# Designing a nanobody against a Mucilaginibacter transcription initiation protein

This site asks a binder to satisfy greasy and charged groups side by side. Its helices present aromatic and aliphatic side chains among polar ones, and neighboring loops add arginines. Covering the nonpolar surface without stranding a charge takes both shape and chemistry.

The target is a transcription initiation protein from Mucilaginibacter, possibly just one domain of it: MKDFLLIYRADYSLLATMADDERTAMTQRYMDWVGNMAANNALVERGNRLAPTGRVVSKGDVVTNGPYTEVKEFIGGYSIIRVATYEDAVALMEGSPVFELDGKIEIREINYI

The starting binder is a 124-residue nanobody (VHH): QVQLVESGGGLVQPGGSLRLSCAASGFTVEDYDMAWFRQAPGKEREGVSWLDSILDKITYVDSVKDRFTISRHNANNTVYLQMNMLKPEDTAIYYCAASNWPFGGFPISQYDYWGQGTQVTVSS

The two are predicted to dock like this:
Amino acid sequence: MKDFLLIYRADYSLLATMADDERTAMTQRYMDWVGNMAANNALVERGNRLAPTGRVVSKGDVVTNGPYTEVKEFIGGYSIIRVATYEDAVALMEGSPVFELDGKIEIREINYI
Amino acid sequence: QVQLVESGGGLVQPGGSLRLSCAASGFTVEDYDMAWFRQAPGKEREGVSWLDSILDKITYVDSVKDRFTISRHNANNTVYLQMNMLKPEDTAIYYCAASNWPFGGFPISQYDYWGQGTQVTVSS
């Protein structure tokens, strides 16, 4: 069994086109999706929504690299899952509400130190 | 540790005003969906006002529109509810709540973090 980081990327500006009850239903589908992974012992960390701004640090400089505010803001989030293979991880992504916001899920194996 | 602590409740006459405070620690109020809920005696807890941090949008339940104002003060990590023209039907325990689900939340079931509540009583 291996741990995989799920990185959620979506165009959250699309939420502005939704009625409140549609957003409520989408959030419920997300809660159910994550809950199903937990019930099948595949969820290590539910994860959190990430703030819309951040910092990028490189040698000699500090650069603020928040969401691209000229065009759109992206809401990042993450989860950690435990499955045997990348193929198993990909299979768990089917039906994810993240895709409803023109979103993508990047899957990366965690190599623990 | 995530904590929310409400204050500012009390007894007030009809037509009066109160300002509720919700001091947050363990997270930044700017980055979370913040809401006020209330529970009147014998009733279910209901939403009052919502601060949608994803869309930077404020919503109120119809019964408090134009009387209540939610605001956020990021420097002290606090959310406020200014309540004006108070009515006996506003009598309730008021709760501050927070959520960080990816698409935001409105109903009570989508809020994970809660304060202990502060009592507001509107009576002559």

All structures and shifts in binding here come from computation, with nothing measured. Numbering is sequential along each chain and follows no antibody scheme. Each round makes its changes in the running best and is compared with it. Residues belong to the binder unless marked as the target's.

## Round 1: P102->R/G104->N

In CDR3, P102 rests against target Y30, and the backbone of G104 hydrogen-bonds to target T27. The predicted effect of replacing both is strongly negative, so the starting design remains the running best. The variant cannot be placed reliably on the target. Proline and glycine have unusual backbone preferences, and losing them may reshape the loop.

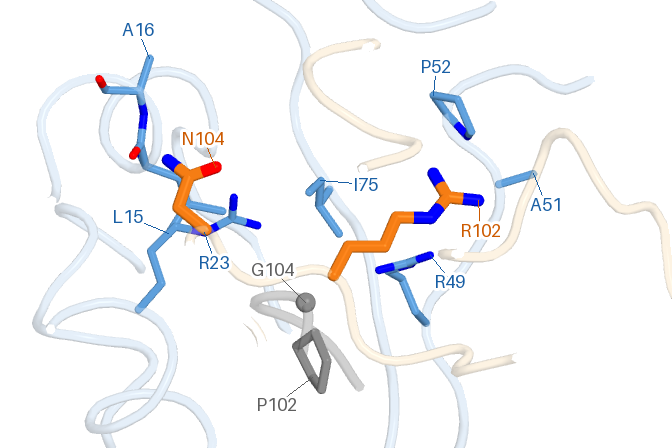
P102->R/G104->N laid onto the earlier pose near target L15, R23 and R49, with old side chains gray, new ones orange and target residues blue. Throughout, dashed lines are the polar contacts of just the one model drawn; the text counts only contacts that most of the models share.

## Round 2: D31->N/D52->I

D31 in CDR1 touches target A51 and makes a backbone hydrogen bond to target R49, while D52 in CDR2 forms a salt bridge with target R23. The pair is predicted to improve binding, and both changes carry forward.

N31 keeps the backbone bond, but I52 finds no lasting partner. K57 now sits near the like charge of target R23, while I54 loses touch with target R49 and F106 with target R23. These contacts do not explain the gain, and neither change can be credited alone.

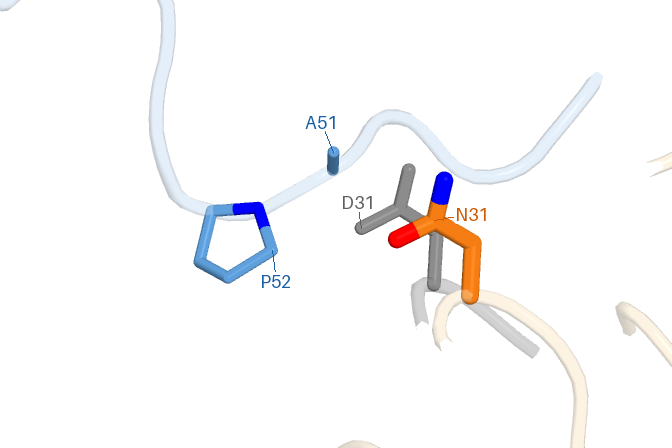
D31->N beside target A51 and P52.

## Round 3: I52->D/I108->R

Neither I52 nor I108, in CDR3, has a persistent target contact. The predicted effect is negative, and the variant is dropped. D52 restores the salt bridge to target R23, I54 regains target R49 and F103 reaches target V98, while R108 engages nothing consistently. Together with round 2, this suggests the bridge is worth little, perhaps because pairing charges costs them their water. The added arginine could also be responsible.

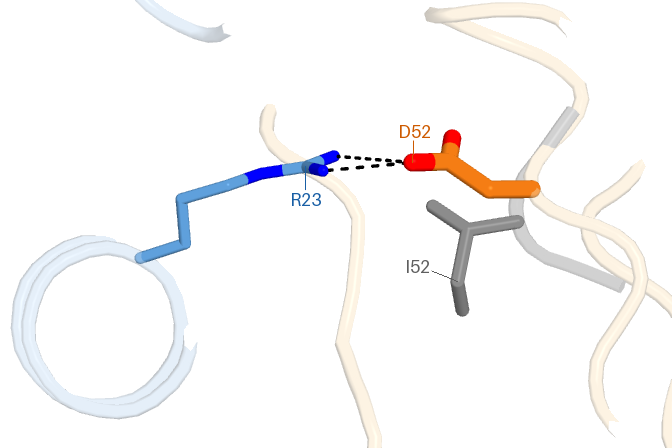
I52->D beside target R23.

## Round 4: F103->M/S109->R

F103 in CDR3 nestles among target Y12, L15, M26, T27, Y30, P97 and L101, while S109 only grazes target Q28 and M31. This pair is predicted to impair binding severely and is not kept.

M103 loses target Y12, L15 and T27. R109 meets target M31 and forms a salt bridge with target D32, but Q110 loses its hydrogen bond to the backbone of target T24. A flexible methionine probably fills the hydrophobic pocket less well than a flat ring.

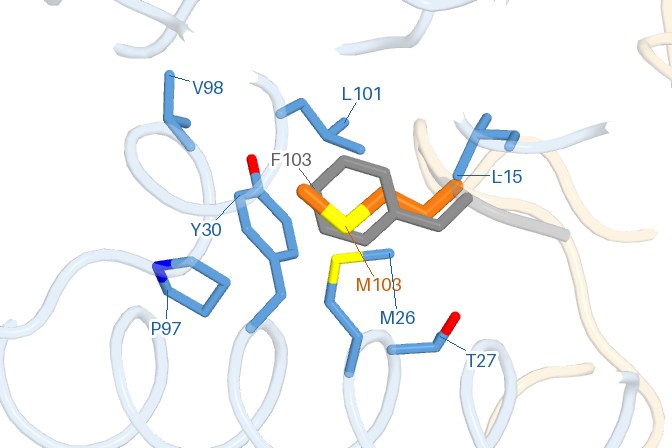
F103->M among target L15, M26, Y30, P97 and L101.

## Round 5: F103->L/F106->V

F103 occupies that same pocket, and F106 lies against target D20. With both made aliphatic, the predicted effect is strongly negative, leaving the running best unchanged. L103 retains only target Y30, V106 just brushes target R23 and T24, and Q110 again loses its bond to target T24. Hydrophobicity alone seems insufficient at 103, though the valine may share the blame.

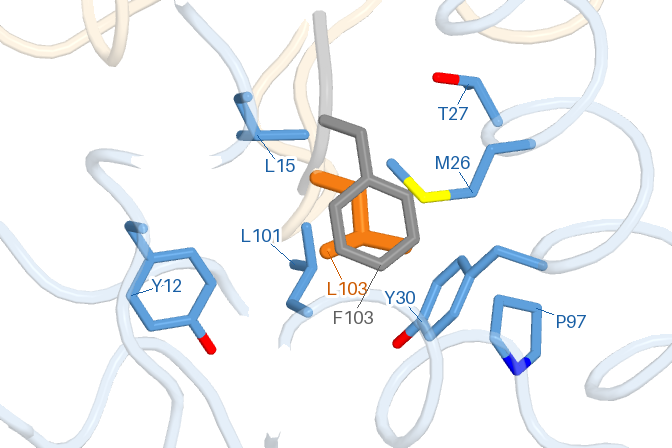
F103->L among target Y12, L15, M26, Y30 and L101.

## Round 6: F103->Y/F106->L

The starting point is again F103 in the pocket and F106 against target D20. These changes are predicted to improve binding, and the variant becomes the running best.

Y103 contacts target L15, M26, T27, Y30 and L101. L106 still touches target D20 and adds a backbone hydrogen bond to target T24. The backbone bond of G104 moves from target T27 to target R23, and N100 loses its bond to target R46. Keeping a ring in the pocket while the loop settles differently along the helix may account for the gain, although the changes are not tested separately.

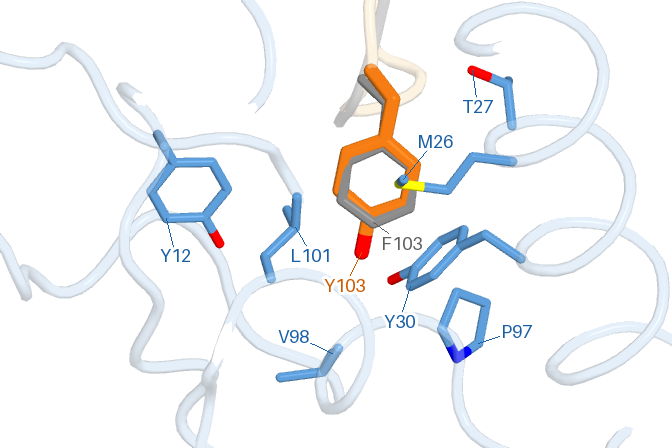
F103->Y among target Y12, M26, T27, Y30 and L101.

## Round 7: N31->W/K57->W

N31 bonds through its backbone to target R49, and K57 in CDR2 forms a salt bridge with target D20 while lying close to target R23. The tryptophans are predicted to impair binding sharply and are discarded.

W31 lies on target A51 and P52, and W57 on target D20 and R23. The old backbone bond and salt bridge disappear, as do the target contacts of L106 and the bond from G104 to target R23. The bulky rings probably disturb a polar network that their packing cannot replace.

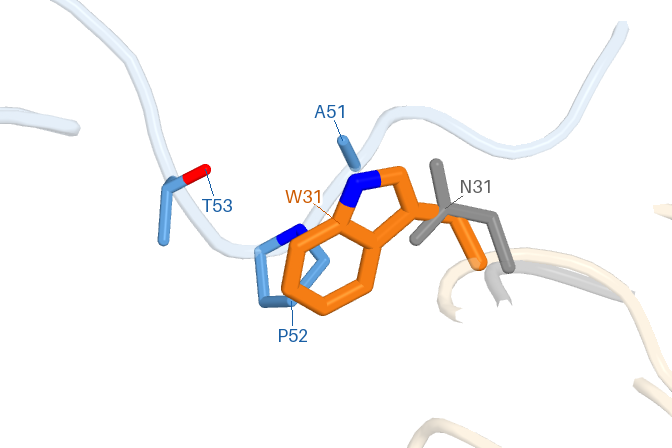
N31->W beside target A51, P52 and T53.

## Round 8: I52->M/S99->A

In the running best, I52 skims target R23 and S99 in CDR3 skims target R49. The predicted effect is large and negative, so neither change stays. M52 has no stable contact, and A99 remains marginal. Elsewhere, Y103 loses target T27 and G104 loses its bond to target R23. These positions may help support the binding loops, since their own contacts explain little.

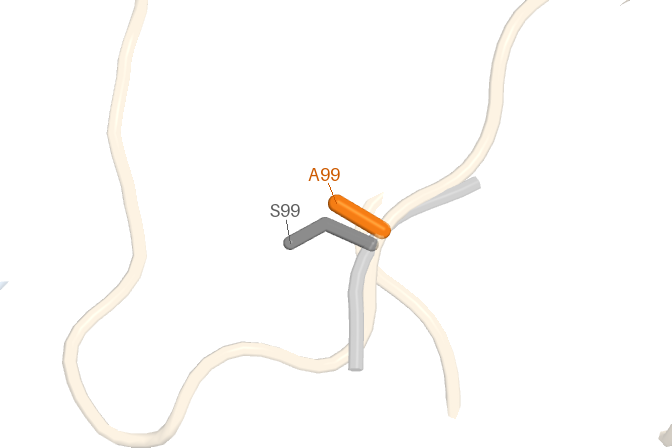
S99->A, with no target residue close enough to be drawn.

## Round 9: Y103->K/L106->P

Y103 fills the pocket, while L106 touches target D20 and bonds through its backbone to target T24. Replacing them is predicted to impair binding greatly, and the running best stands. No dependable arrangement of the complex emerges. Lysine would bring a charge into nonpolar surroundings, and proline restricts the backbone and lacks an amide hydrogen, so either could be disruptive.

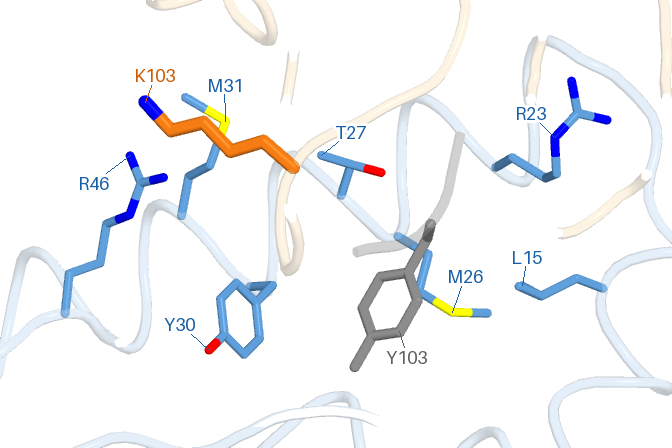
Y103->K laid onto the earlier pose near target L15, M26, T27 and Y30.

## Round 10: Y32->I/P107->I

Y32 in CDR1 lightly touches target R49, and P107 in CDR3 sits on target T24. The predicted effect is strongly negative, and the pair is set aside. I32 makes no lasting contact, I107 lies against target T27 and Q28 instead, and P102 gains target R49. Q110 loses its bond to the backbone of target T24, suggesting that proline may help keep this stretch aligned with the helix.

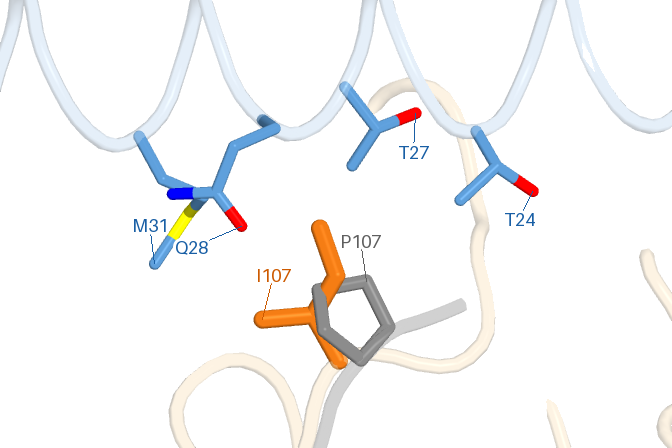
P107->I near target T24, T27, Q28 and M31, with the old binder laid onto the new pose.

## Round 11: P102->F/Y103->D

P102 leans on target Y30, next to Y103 in the pocket. The changes are predicted to impair binding heavily and are not retained. F102 reaches target Y12, Y30, V98 and L101, whereas D103 contacts only target T27, to which it hydrogen-bonds. A ring one position earlier apparently cannot make up for losing the proline and putting a carboxylate at 103.

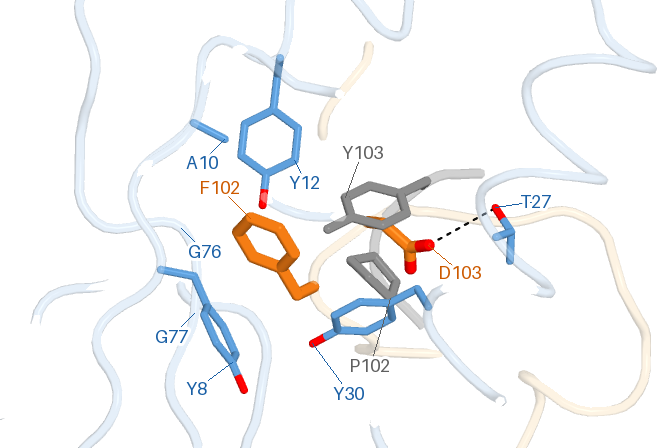
P102->F/Y103->D near target Y8, Y12, T27 and Y30.

## Round 12: L55->D/P102->L

L55 in CDR2 covers target L15, A16 and R23, and P102 touches target Y30. Here the predicted effect is strongly negative, so the variant is dropped. Its position on the target is too uncertain to read contacts from. Aspartate is a poor match for a largely greasy patch, and leucine lacks proline's backbone constraint; both may contribute.

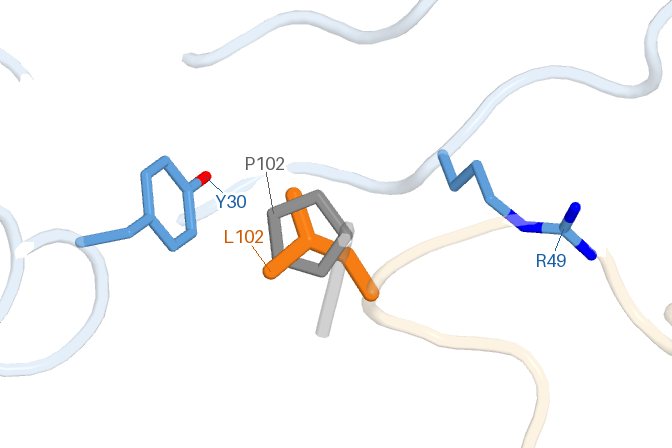
P102->L near target Y30 and R49.

## Round 13: S99->G/G104->Y

S99 sits at the fringe of target R49, and G104 makes a backbone bond to target R23. This combination is predicted to impair binding substantially and goes no further.

G99 remains peripheral. Y104 lies against target D20 and R23, its backbone bond moving to target T27, and N100 regains target R46. The contacts offer no clear cause, but as in round 1, a side chain at 104 may strain a turn suited to glycine.

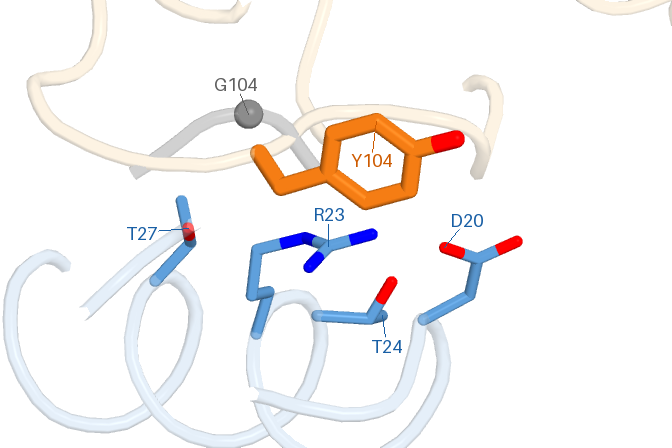
G104->Y among target D20, R23, T24 and T27.

## Round 14: Y32->W/N100->Y

Y32 grazes target R49, while N100 in CDR3 hydrogen-bonds to target N48 and the backbone of target R49. The predicted effect is negative, and the running best is unchanged. W32 stays marginal, and I54 regains target R49. Y100 rests against target R46 and N48 and bonds to the former, but both original hydrogen bonds are gone. The compact amide probably fits this target loop better.

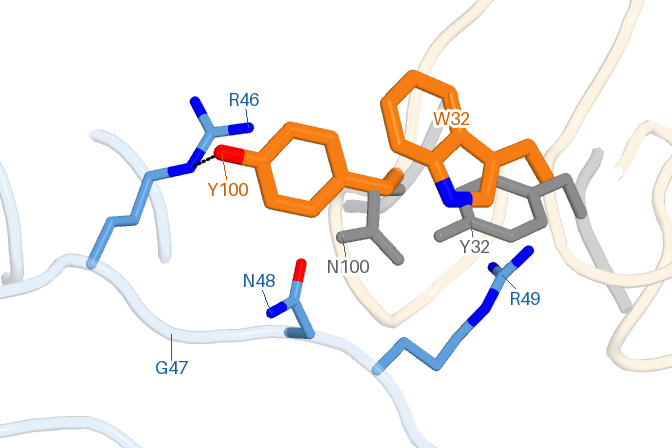
Y32->W/N100->Y beside target R46, G47, N48 and R49.

## Round 15: D33->W/N100->Y

D33 in CDR1 forms a salt bridge with target R49, and N100 bonds to the same target loop. The pair is predicted to impair binding severely and is rejected. No trustworthy binding mode is found. Because N100->Y also appears in the milder loss of round 14, D33->W is the likelier source of the extra damage, through added bulk or the missing salt bridge.

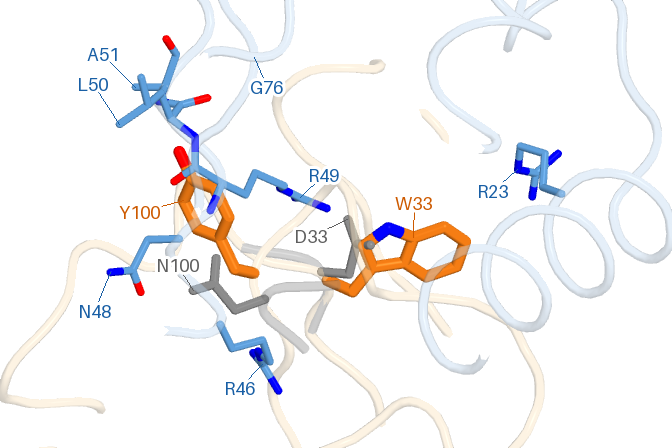
D33->W/N100->Y laid onto the earlier pose near target R46, N48 and R49.

## Round 16: L55->D/P107->E

L55 lies across target L15, A16 and R23, and P107 meets target T24. With acids at both positions, the predicted effect is strongly negative, and neither is kept. D55 holds only target A16, while E107 still touches target T24. Neither forms a salt bridge, so the variant seems to give up nonpolar packing without compensation.

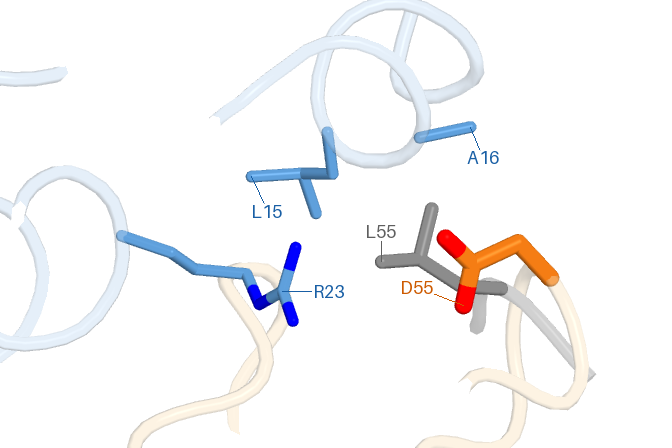
L55->D beside target L15, A16 and R23.

## Round 17: S109->Y/Q110->H

S109 brushes target Q28 and M31, while Q110 bonds to the backbone of target T24 and lies along target T27 and M31. These changes are predicted to impair binding greatly and are discarded. The modelled complex is too uncertain to interpret. Rings may crowd the helix here, and histidine may not reproduce glutamine's reach.

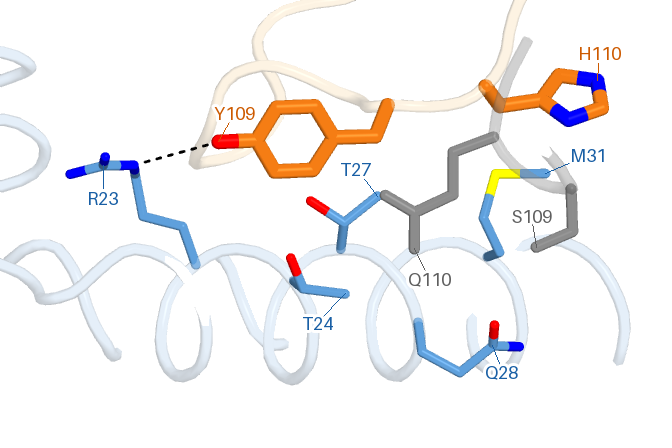
S109->Y/Q110->H near target T24, T27, Q28 and M31.

## The overall best design

The best design comes from round 6 and carries D31->N/D52->I/F103->Y/F106->L. It is predicted to bind far better than the start, with a confidently modelled interface.

Its sequence is: QVQLVESGGGLVQPGGSLRLSCAASGFTVENYDMAWFRQAPGKEREGVSWLISILDKITYVDSVKDRFTISRHNANNTVYLQMNMLKPEDTAIYYCAASNWPYGGLPISQYDYWGQGTQVTVSS

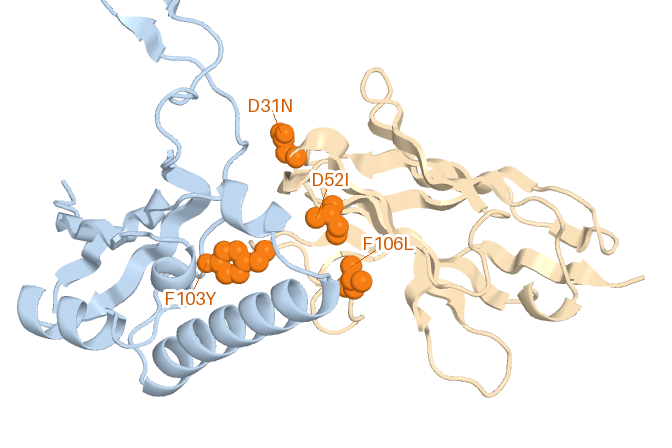
The whole final complex, with the target pale blue, the binder pale orange and side chains that differ from the start as orange spheres.

## What this target wants

The predictions favor an aromatic ring at 103, in the pocket lined by target L15, M26, Y30 and L101. Beside it, W101, never varied, covers target Y30, M31, V34 and R46. Proline at 102 and 107 and glycine at 104 probably maintain the loop's shape. Leucine suits 106, and nonpolar I54 and L55 cover target L15.

Around this core, the predictions favor well-placed polar partners. Target R49 is held by D33, S53, N100 and the backbones of N31 and W101. K57 pairs with target D20, D112 with target R46, and Q110 with the backbone of target T24. The salt bridge from position 52 to target R23 appears dispensable.

The changes to avoid are charged or aliphatic residues at 103, an acid at 55, replacements for those prolines and glycine, and bulky rings in place of the polar partners. Because every round pairs its changes, these preferences remain inferences, and an added contact alone is a poor guide to predicted binding.